The target is the sulfur carrier subunit of molybdopterin synthase from Synechococcus, a small protein that delivers sulfur during molybdenum cofactor synthesis. The site combines a stretch of strand, a helix and the loop between them, and the binder is a nanobody.

Target sequence: MTTATVRVLLFGRLREEHGWRERRVELPRPATTAAQLQEALGIHCPGLRWAVNQDFAPPDHLLQPDDELAFLPPITGG

Starting nanobody: QVQLVESGGGLVQAGGSLKVSCAASGRDFLFLAMAWFRQAPGKEREFVSGIRVRGNTKYADSVKGRFTISRDNTKNTVSLQMDSLKPEDTAVYYCAAILFVDDDGTDEKGYEYWGQGTQVTVSS

This is the structural model for those sequences.
Amino acid sequence: MTTATVRVLLFGRLREEHGWRERRVELPRPATTAAQLQEALGIHCPGLRWAVNQDFAPPDHLLQPDDELAFLPPITGG
Amino acid sequence: QVQLVESGGGLVQAGGSLKVSCAASGRDFLFLAMAWFRQAPGKEREFVSGIRVRGNTKYADSVKGRFTISRDNTKNTVSLQMDSLKPEDTAVYYCAAILFVDDDGTDEKGYEYWGQGTQVTVSS
């Protein structure tokens, strides 16, 4: 039985709002999108951008085991 | 936000069986690792059983072979079937959930969401 997990990274104000910087999440199935994981984590931020393995990605990007998913808020004076 | 509600507790004779259930609502249940903890009067809360997102299970040594954890992703529930019950199993049983994988899943401090608990009493 294969365990499929991704690393989730928070940047900027998201770190303070959620209280963590990096966590690991198990994917429920192969067709899990970045947006689905975002909703499950309760991350809501206007102007949010996503990066998968250090490349910007759309919210419907399909996550793979061992992917690094970063949530990048817009830069606002800080 | 995840809301967890336990049910199914009650009084049972030693050697008997009981099934407790936990209904989850709010965030997507499919991403939740789930566990049961229990707390007897005057004791610390202890890990009983856990089930991961893809179904892998873990049990405390004291309940192995007697308890079975399962999840039903269509009903958003996790259940604990308790067989061969002993008076020592008497406790409030708590359902717990978290979105993140930790190293062993047996530490209560790793769980973010908790139910209100359901009382299980095993009479001799």

Residues are numbered sequentially along each chain, not by an antibody scheme. All structures and effects described here are computed predictions, plausible but untested by experiment.

At the start, the binder's first recognition loop, CDR1, places Arg27, Leu30 and Phe31 against the target's loop and helix, around Pro28 and Ala40. In CDR2, Arg52, Val53 and Arg54 gather at target Glu26. In CDR3, Leu99, Phe100 and Val101 reach from the helix to the strand. Each mutant is made from, and compared with, the best design so far, called the baseline.

## Mutant 1

Asn56Ser with Phe100Glu is predicted to weaken binding. Binder Asn56 only grazes target Met1 and Thr3, whereas Phe100 rests against Trp20, Arg23, Val25 and Leu41. Putting a charge on this largely nonpolar patch may be costly, but the mutant cannot be placed reliably, and neither substitution can be blamed alone.

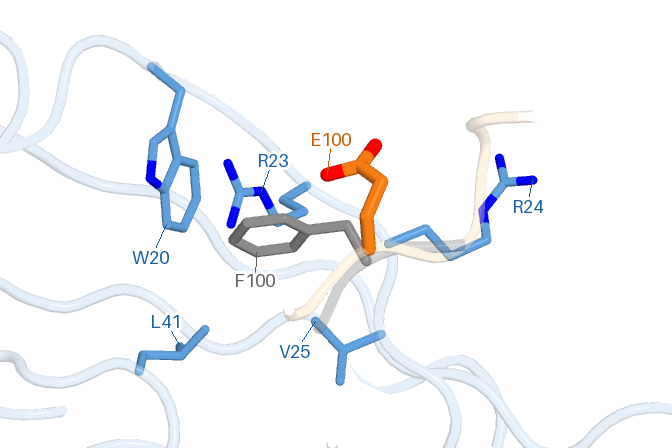
Phe100Glu, with the old side chain in gray, the new one in orange, and target Trp20, Arg23, Val25 and Leu41 in blue. Dashes in these pictures mark polar contacts in a single prediction; the description keeps to bonds found in a majority of the models.

## Mutant 2

With Leu30Ala and Val53Ile, predicted binding is weaker. Both original side chains touch target Pro28, and Val53 also meets Glu26. Alanine removes nonpolar surface while isoleucine adds bulk, so either could disturb the fit, though the new contacts are uncertain.

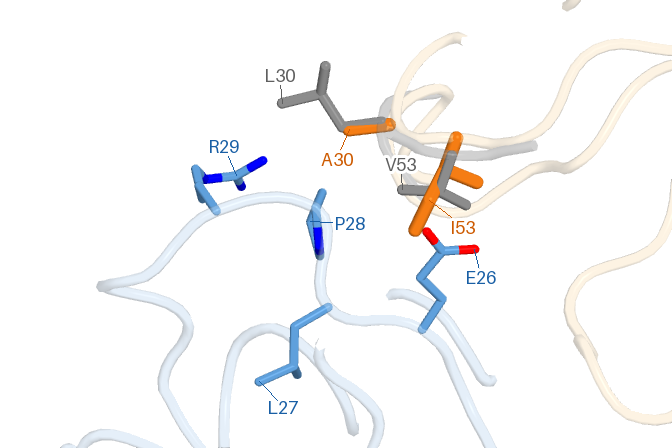
Leu30Ala and Val53Ile beside target Glu26, Leu27, Pro28 and Arg29.

## Mutant 3

Leu99Phe and Phe100Leu swap two CDR3 neighbors, which is expected to hurt. In the baseline, Leu99 lies on target Ala40 and Leu41, while Phe100 spans from Leu41 to the strand. No dependable pose emerges, but since composition is unchanged, the placement of each shape seems to matter.

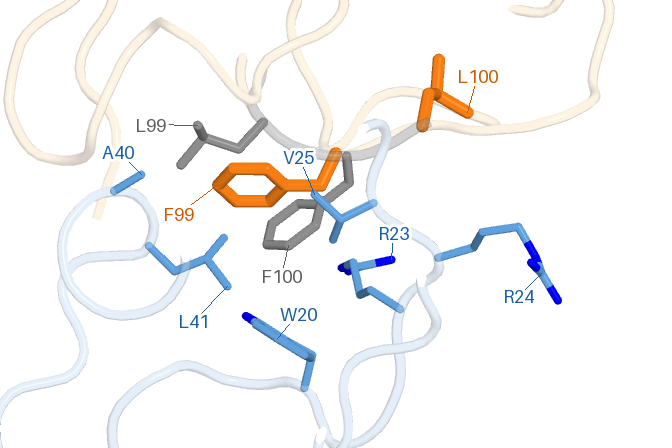
Leu99Phe and Phe100Leu with target Trp20, Arg23, Val25, Ala40 and Leu41.

## Mutant 4

The single substitution Arg54Trp reduces predicted binding. Binder Arg54 lies against target Glu26, where a flexible, positive side chain suits an acidic neighbor. Tryptophan is neutral and bulky, and probably a poorer partner, although its position is unresolved.

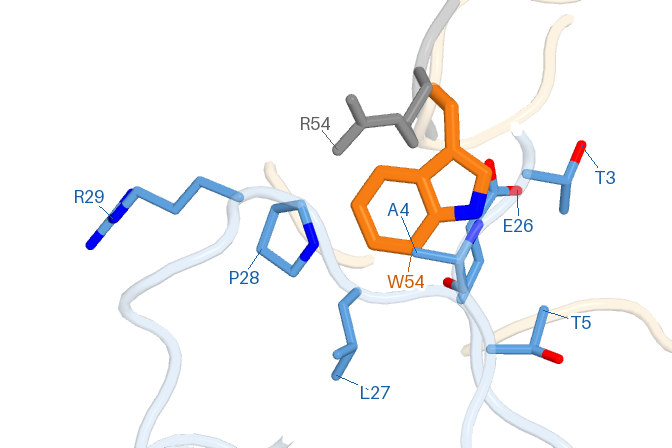
Arg54Trp, laid onto the baseline pose, near target Thr3, Glu26 and Pro28.

## Mutant 5

When Arg27Tyr is combined with Phe100Tyr, the modelled interaction gets weaker. Binder Arg27 touches target Ala40 and hydrogen-bonds to its backbone, which a rigid ring may fail to reproduce. Tyr100 would also bring a hydroxyl to a mostly nonpolar patch. Without a trustworthy pose, both explanations remain guesses.

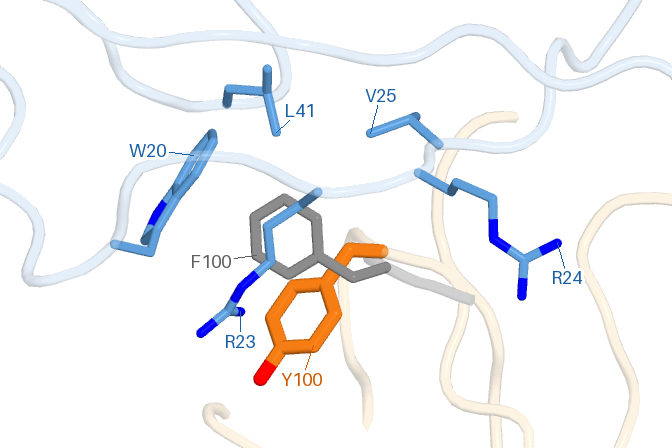
Phe100Tyr with target Trp20, Arg23, Val25 and Leu41.

## Mutant 6

Leu30Phe and Phe100Lys leave predicted binding essentially unchanged. Phe30 sits on target Pro28 as leucine did. Lys100 keeps only the contact with target Arg23, but binder Leu99 gains a backbone hydrogen bond to Arg23 and a contact with Val25, perhaps offsetting the lost ring. The starting design remains the baseline.

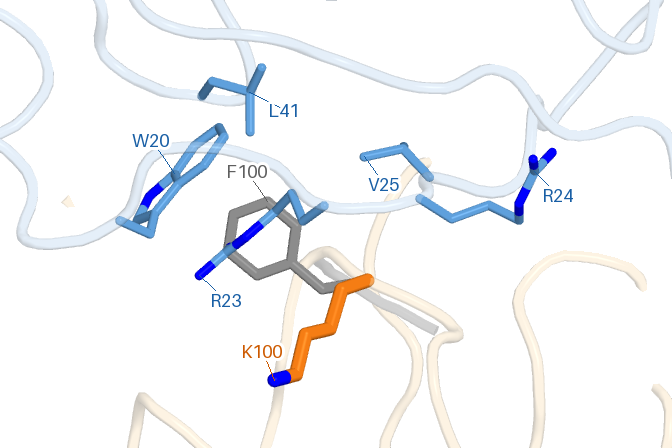
Phe100Lys with target Trp20, Arg23, Val25 and Leu41.

## Mutant 7

With Leu30Thr and Val101Tyr, predicted binding is much stronger. Thr30 stays against target Pro28 and adds a hydrogen bond to Arg29, something leucine's side chain cannot offer. Tyr101 preserves the backbone-to-backbone hydrogen bond with target Arg24, and its larger side chain now lies across Thr3, Thr5 and Arg24.

Both substitutions add contacts while keeping the old ones, so either or both may account for the gain. Both enter the new baseline.

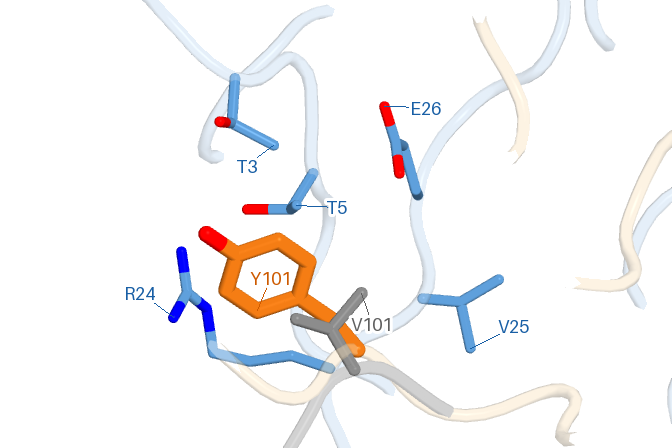
Val101Tyr with target Thr3, Thr5 and Arg24.

## Mutant 8

Leu99His is expected to make little difference. In this baseline, Leu99 touches only target Leu41. Histidine keeps that contact, reaches Ala40 and hydrogen-bonds to its backbone, while binder Arg27 and Arg54 settle against Ala40 and Glu26, respectively. The cost of taking a polar ring out of water may cancel these gains, and leucine stays.

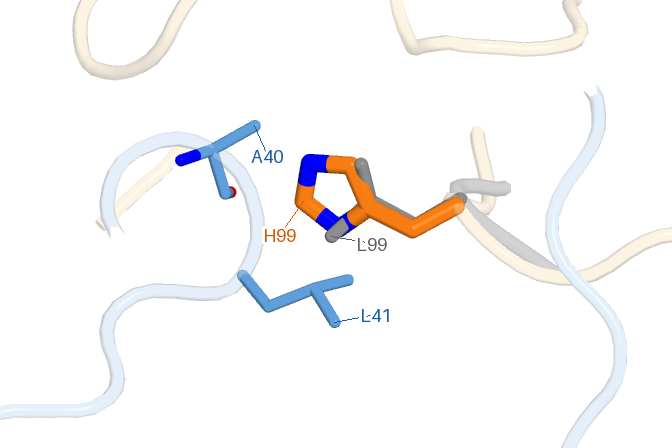
Leu99His beside target Ala40 and Leu41.

## Mutant 9

Phe31Gln with Tyr101Arg is predicted to weaken binding greatly. Binder Phe31 nestles between loop and helix, against target Pro28, Thr32, Gln36, Leu37 and Ala40, and polar glutamine is unlikely to replace that broad face. Arg101 would trade the ring covering the strands for a positive charge beside target Arg24. Either could contribute, and the mutant has no reliable pose.

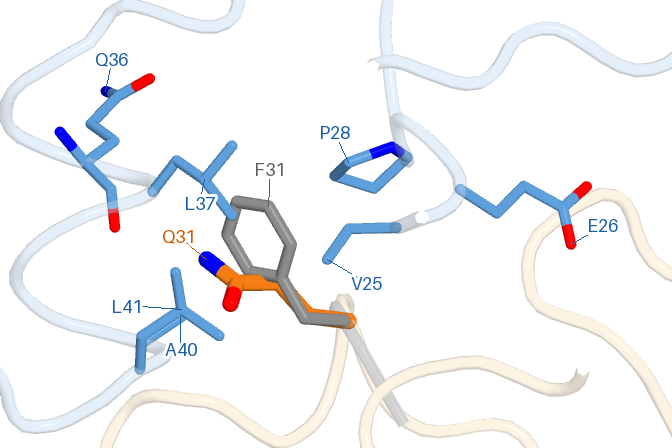
Phe31Gln, laid onto the baseline pose, with target Pro28, Gln36, Leu37 and Ala40.

## Mutant 10

Thr30Ile and Phe100Glu make the modelled interaction much weaker. Ile30 still touches target Pro28 but has no hydroxyl, and the hydrogen bond to Arg29 disappears. Glu100 gives up target Trp20, Val25 and Leu41, staying against Arg23 and forming a salt bridge with it. Binder Glu112 also pairs with Arg23, but here the new charge pairs apparently do not cover the losses.

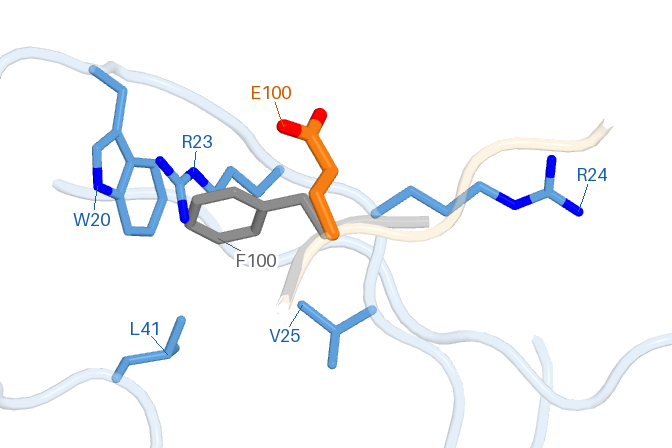
Phe100Glu with target Trp20, Arg23, Val25 and Leu41.

## Mutant 11

Leu99Ile, on its own, improves predicted binding. Where leucine touches only target Leu41, isoleucine meets Ala40 as well. The two are the same size, so branching closer to the backbone probably fits the end of the helix better, without the polarity of histidine. Ile99 joins the baseline.

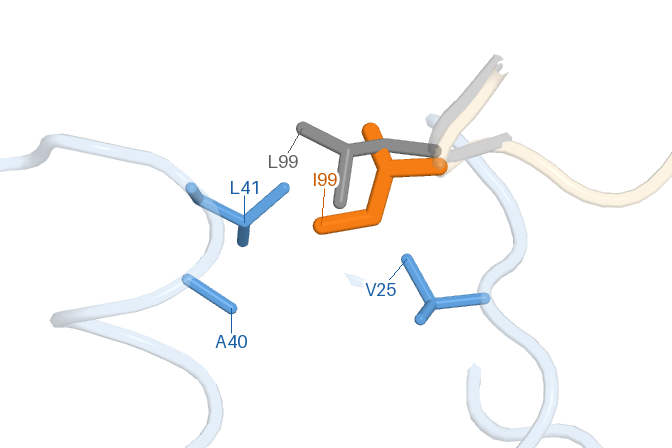
Leu99Ile with target Val25, Ala40 and Leu41.

## Mutant 12

Asp28Thr with Phe31Leu is expected to hurt badly. Binder Asp28 only brushes target Ala40, whereas Phe31 fills the space between Pro28 and the helix. Leucine is nonpolar but smaller and not flat, so hydrophobicity alone may be insufficient there. That reading is tentative, because the substitutions come together and the mutant's placement is uncertain.

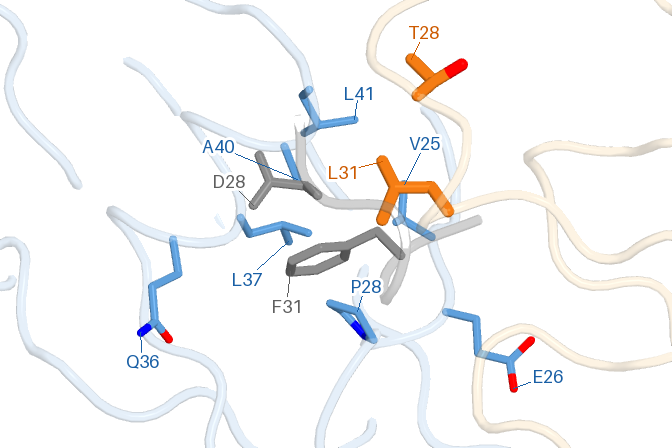
Asp28Thr and Phe31Leu with target Pro28, Gln36, Leu37 and Ala40.

## Mutant 13

With Leu32Tyr and Phe100Glu, the modelled interaction gets stronger. Binder Leu32 has no consistent target contact, but the longer tyrosine hydrogen-bonds to the backbone of Ala40. Glu100 again exchanges broad nonpolar contact for a salt bridge with target Arg23. Elsewhere, binder Asp28 forms a salt bridge with Arg29, Arg27 reaches Gly42 and Ile99 reaches Val25, while Arg54 leaves Pro28.

Phe100Glu also appears in mutants 1 and 10, so its value may depend on context, or Tyr32 may outweigh its cost. Ile99 possibly covers some of the surface that the ring vacates. Both substitutions are carried forward.

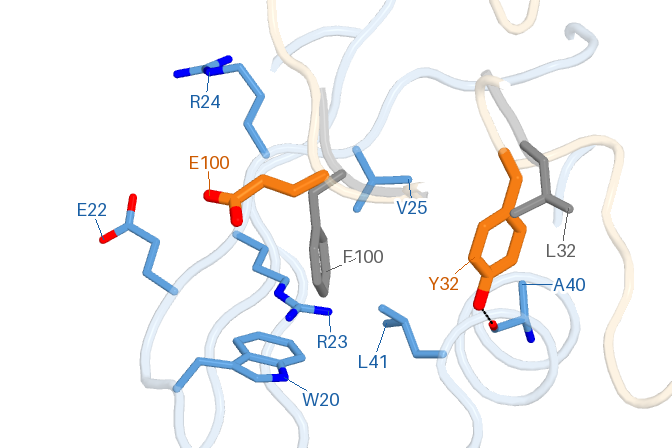
Leu32Tyr and Phe100Glu with target Arg23, Val25, Ala40 and Leu41.

## Mutant 14

Arg27Asp and Val53Ile sharply reduce predicted binding. Binder Arg27 lies on target Ala40 and Gly42, at the end of the helix, where exposed backbone carbonyls should disfavor a short, negative aspartate. Val53 touches target Glu26 and Pro28, and isoleucine there is also suspect after mutant 2. The new contacts cannot be assigned with confidence.

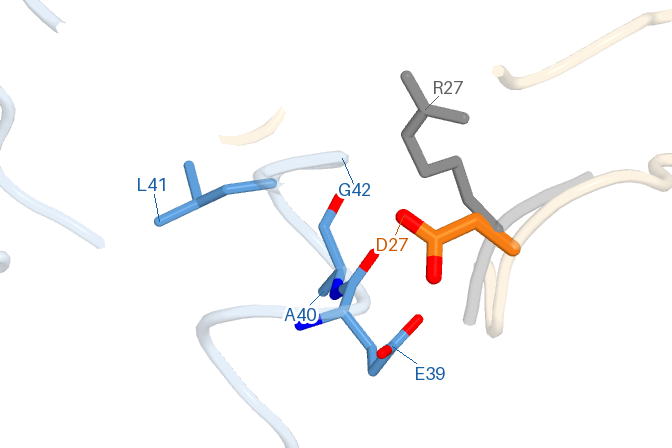
Arg27Asp, laid onto the baseline pose, with target Glu39, Ala40, Leu41 and Gly42.

## Mutant 15

For Thr30Ser with Phe31Ile, predicted binding is far weaker. Serine keeps a hydroxyl yet loses the hydrogen bond to target Arg29 and only skims Pro28. Ile31 retains target Pro28 and Ala40 and adds Leu41, but loses Thr32, Gln36 and Leu37. Binder Arg27 trades its contacts for a hydrogen bond to the Leu41 backbone, and Asp28 loses its salt bridge, suggesting that CDR1 shifts as a whole.

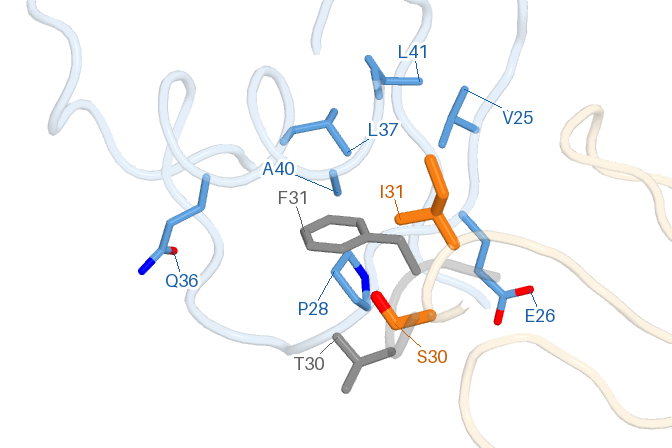
Thr30Ser and Phe31Ile with target Pro28, Gln36, Leu37, Ala40 and Leu41.

## Mutant 16

Phe31Ile with Glu112Trp is predicted to weaken binding severely. The pair removes both the ring between target Pro28 and the helix and the charge that pairs binder Glu112 with target Arg23. Either loss could matter, and there is no convincing pose to help separate them.

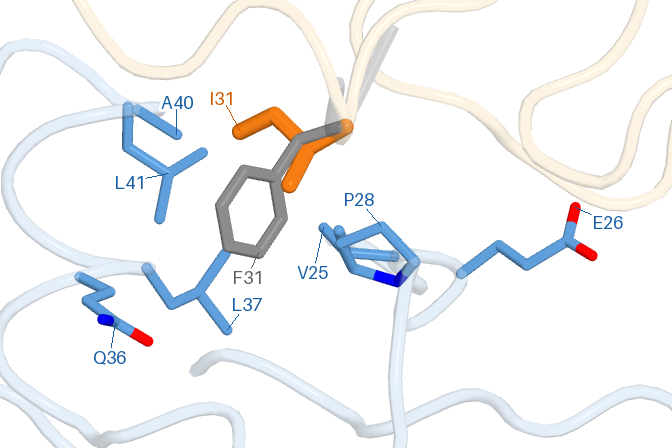
Phe31Ile, laid onto the baseline pose, with target Pro28, Gln36, Leu37 and Ala40.

## The final design

The best design is mutant 13, which carries Leu30Thr, Leu32Tyr, Leu99Ile, Phe100Glu and Val101Tyr. Its predicted binding is much stronger than that of the starting design, and its interface is modelled with confidence.

Final nanobody: QVQLVESGGGLVQAGGSLKVSCAASGRDFTFYAMAWFRQAPGKEREFVSGIRVRGNTKYADSVKGRFTISRDNTKNTVSLQMDSLKPEDTAVYYCAAIIEYDDDGTDEKGYEYWGQGTQVTVSS

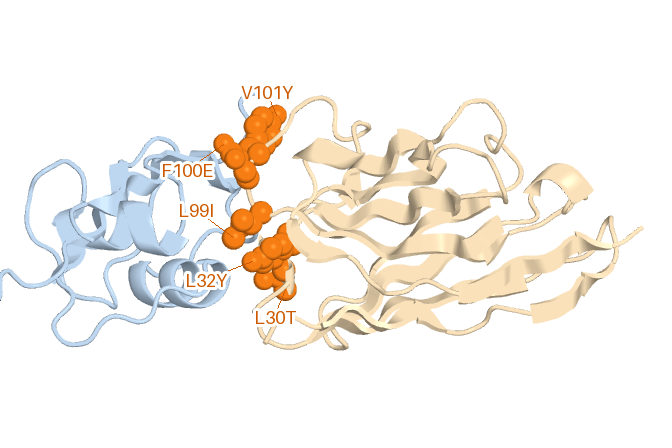
The final complex, with the target in pale blue, the binder in pale orange and the substituted side chains as orange spheres.

## What this target wants

At the target's loop and helix, the predictions favor an aromatic Phe31 flanked by polar partners: Thr30 and Asp28 for target Arg29, and Tyr32 for the backbone of Ala40. They also favor a long, positive Arg27 at the helix end and a branched, nonpolar Ile99 against Val25, Ala40 and Leu41. Ile99 is the only retained substitution tested alone.

Along the strands, they favor Tyr101, with its ring over target Thr3, Thr5 and Arg24 and its backbone hydrogen bond intact. Acidic Glu100 and Glu112 pair with target Arg23, although Glu100 is part of a predicted gain only alongside Tyr32 and Ile99. In CDR2, compact Val53 and flexible Arg54 are best left in place.

The predictions argue against tryptophan at binder position 54. With less certainty, because the substitutions come in pairs, they also argue against replacing Phe31 with a polar or aliphatic residue, enlarging Val53, or giving up Arg27, Thr30, Tyr101 or Glu112.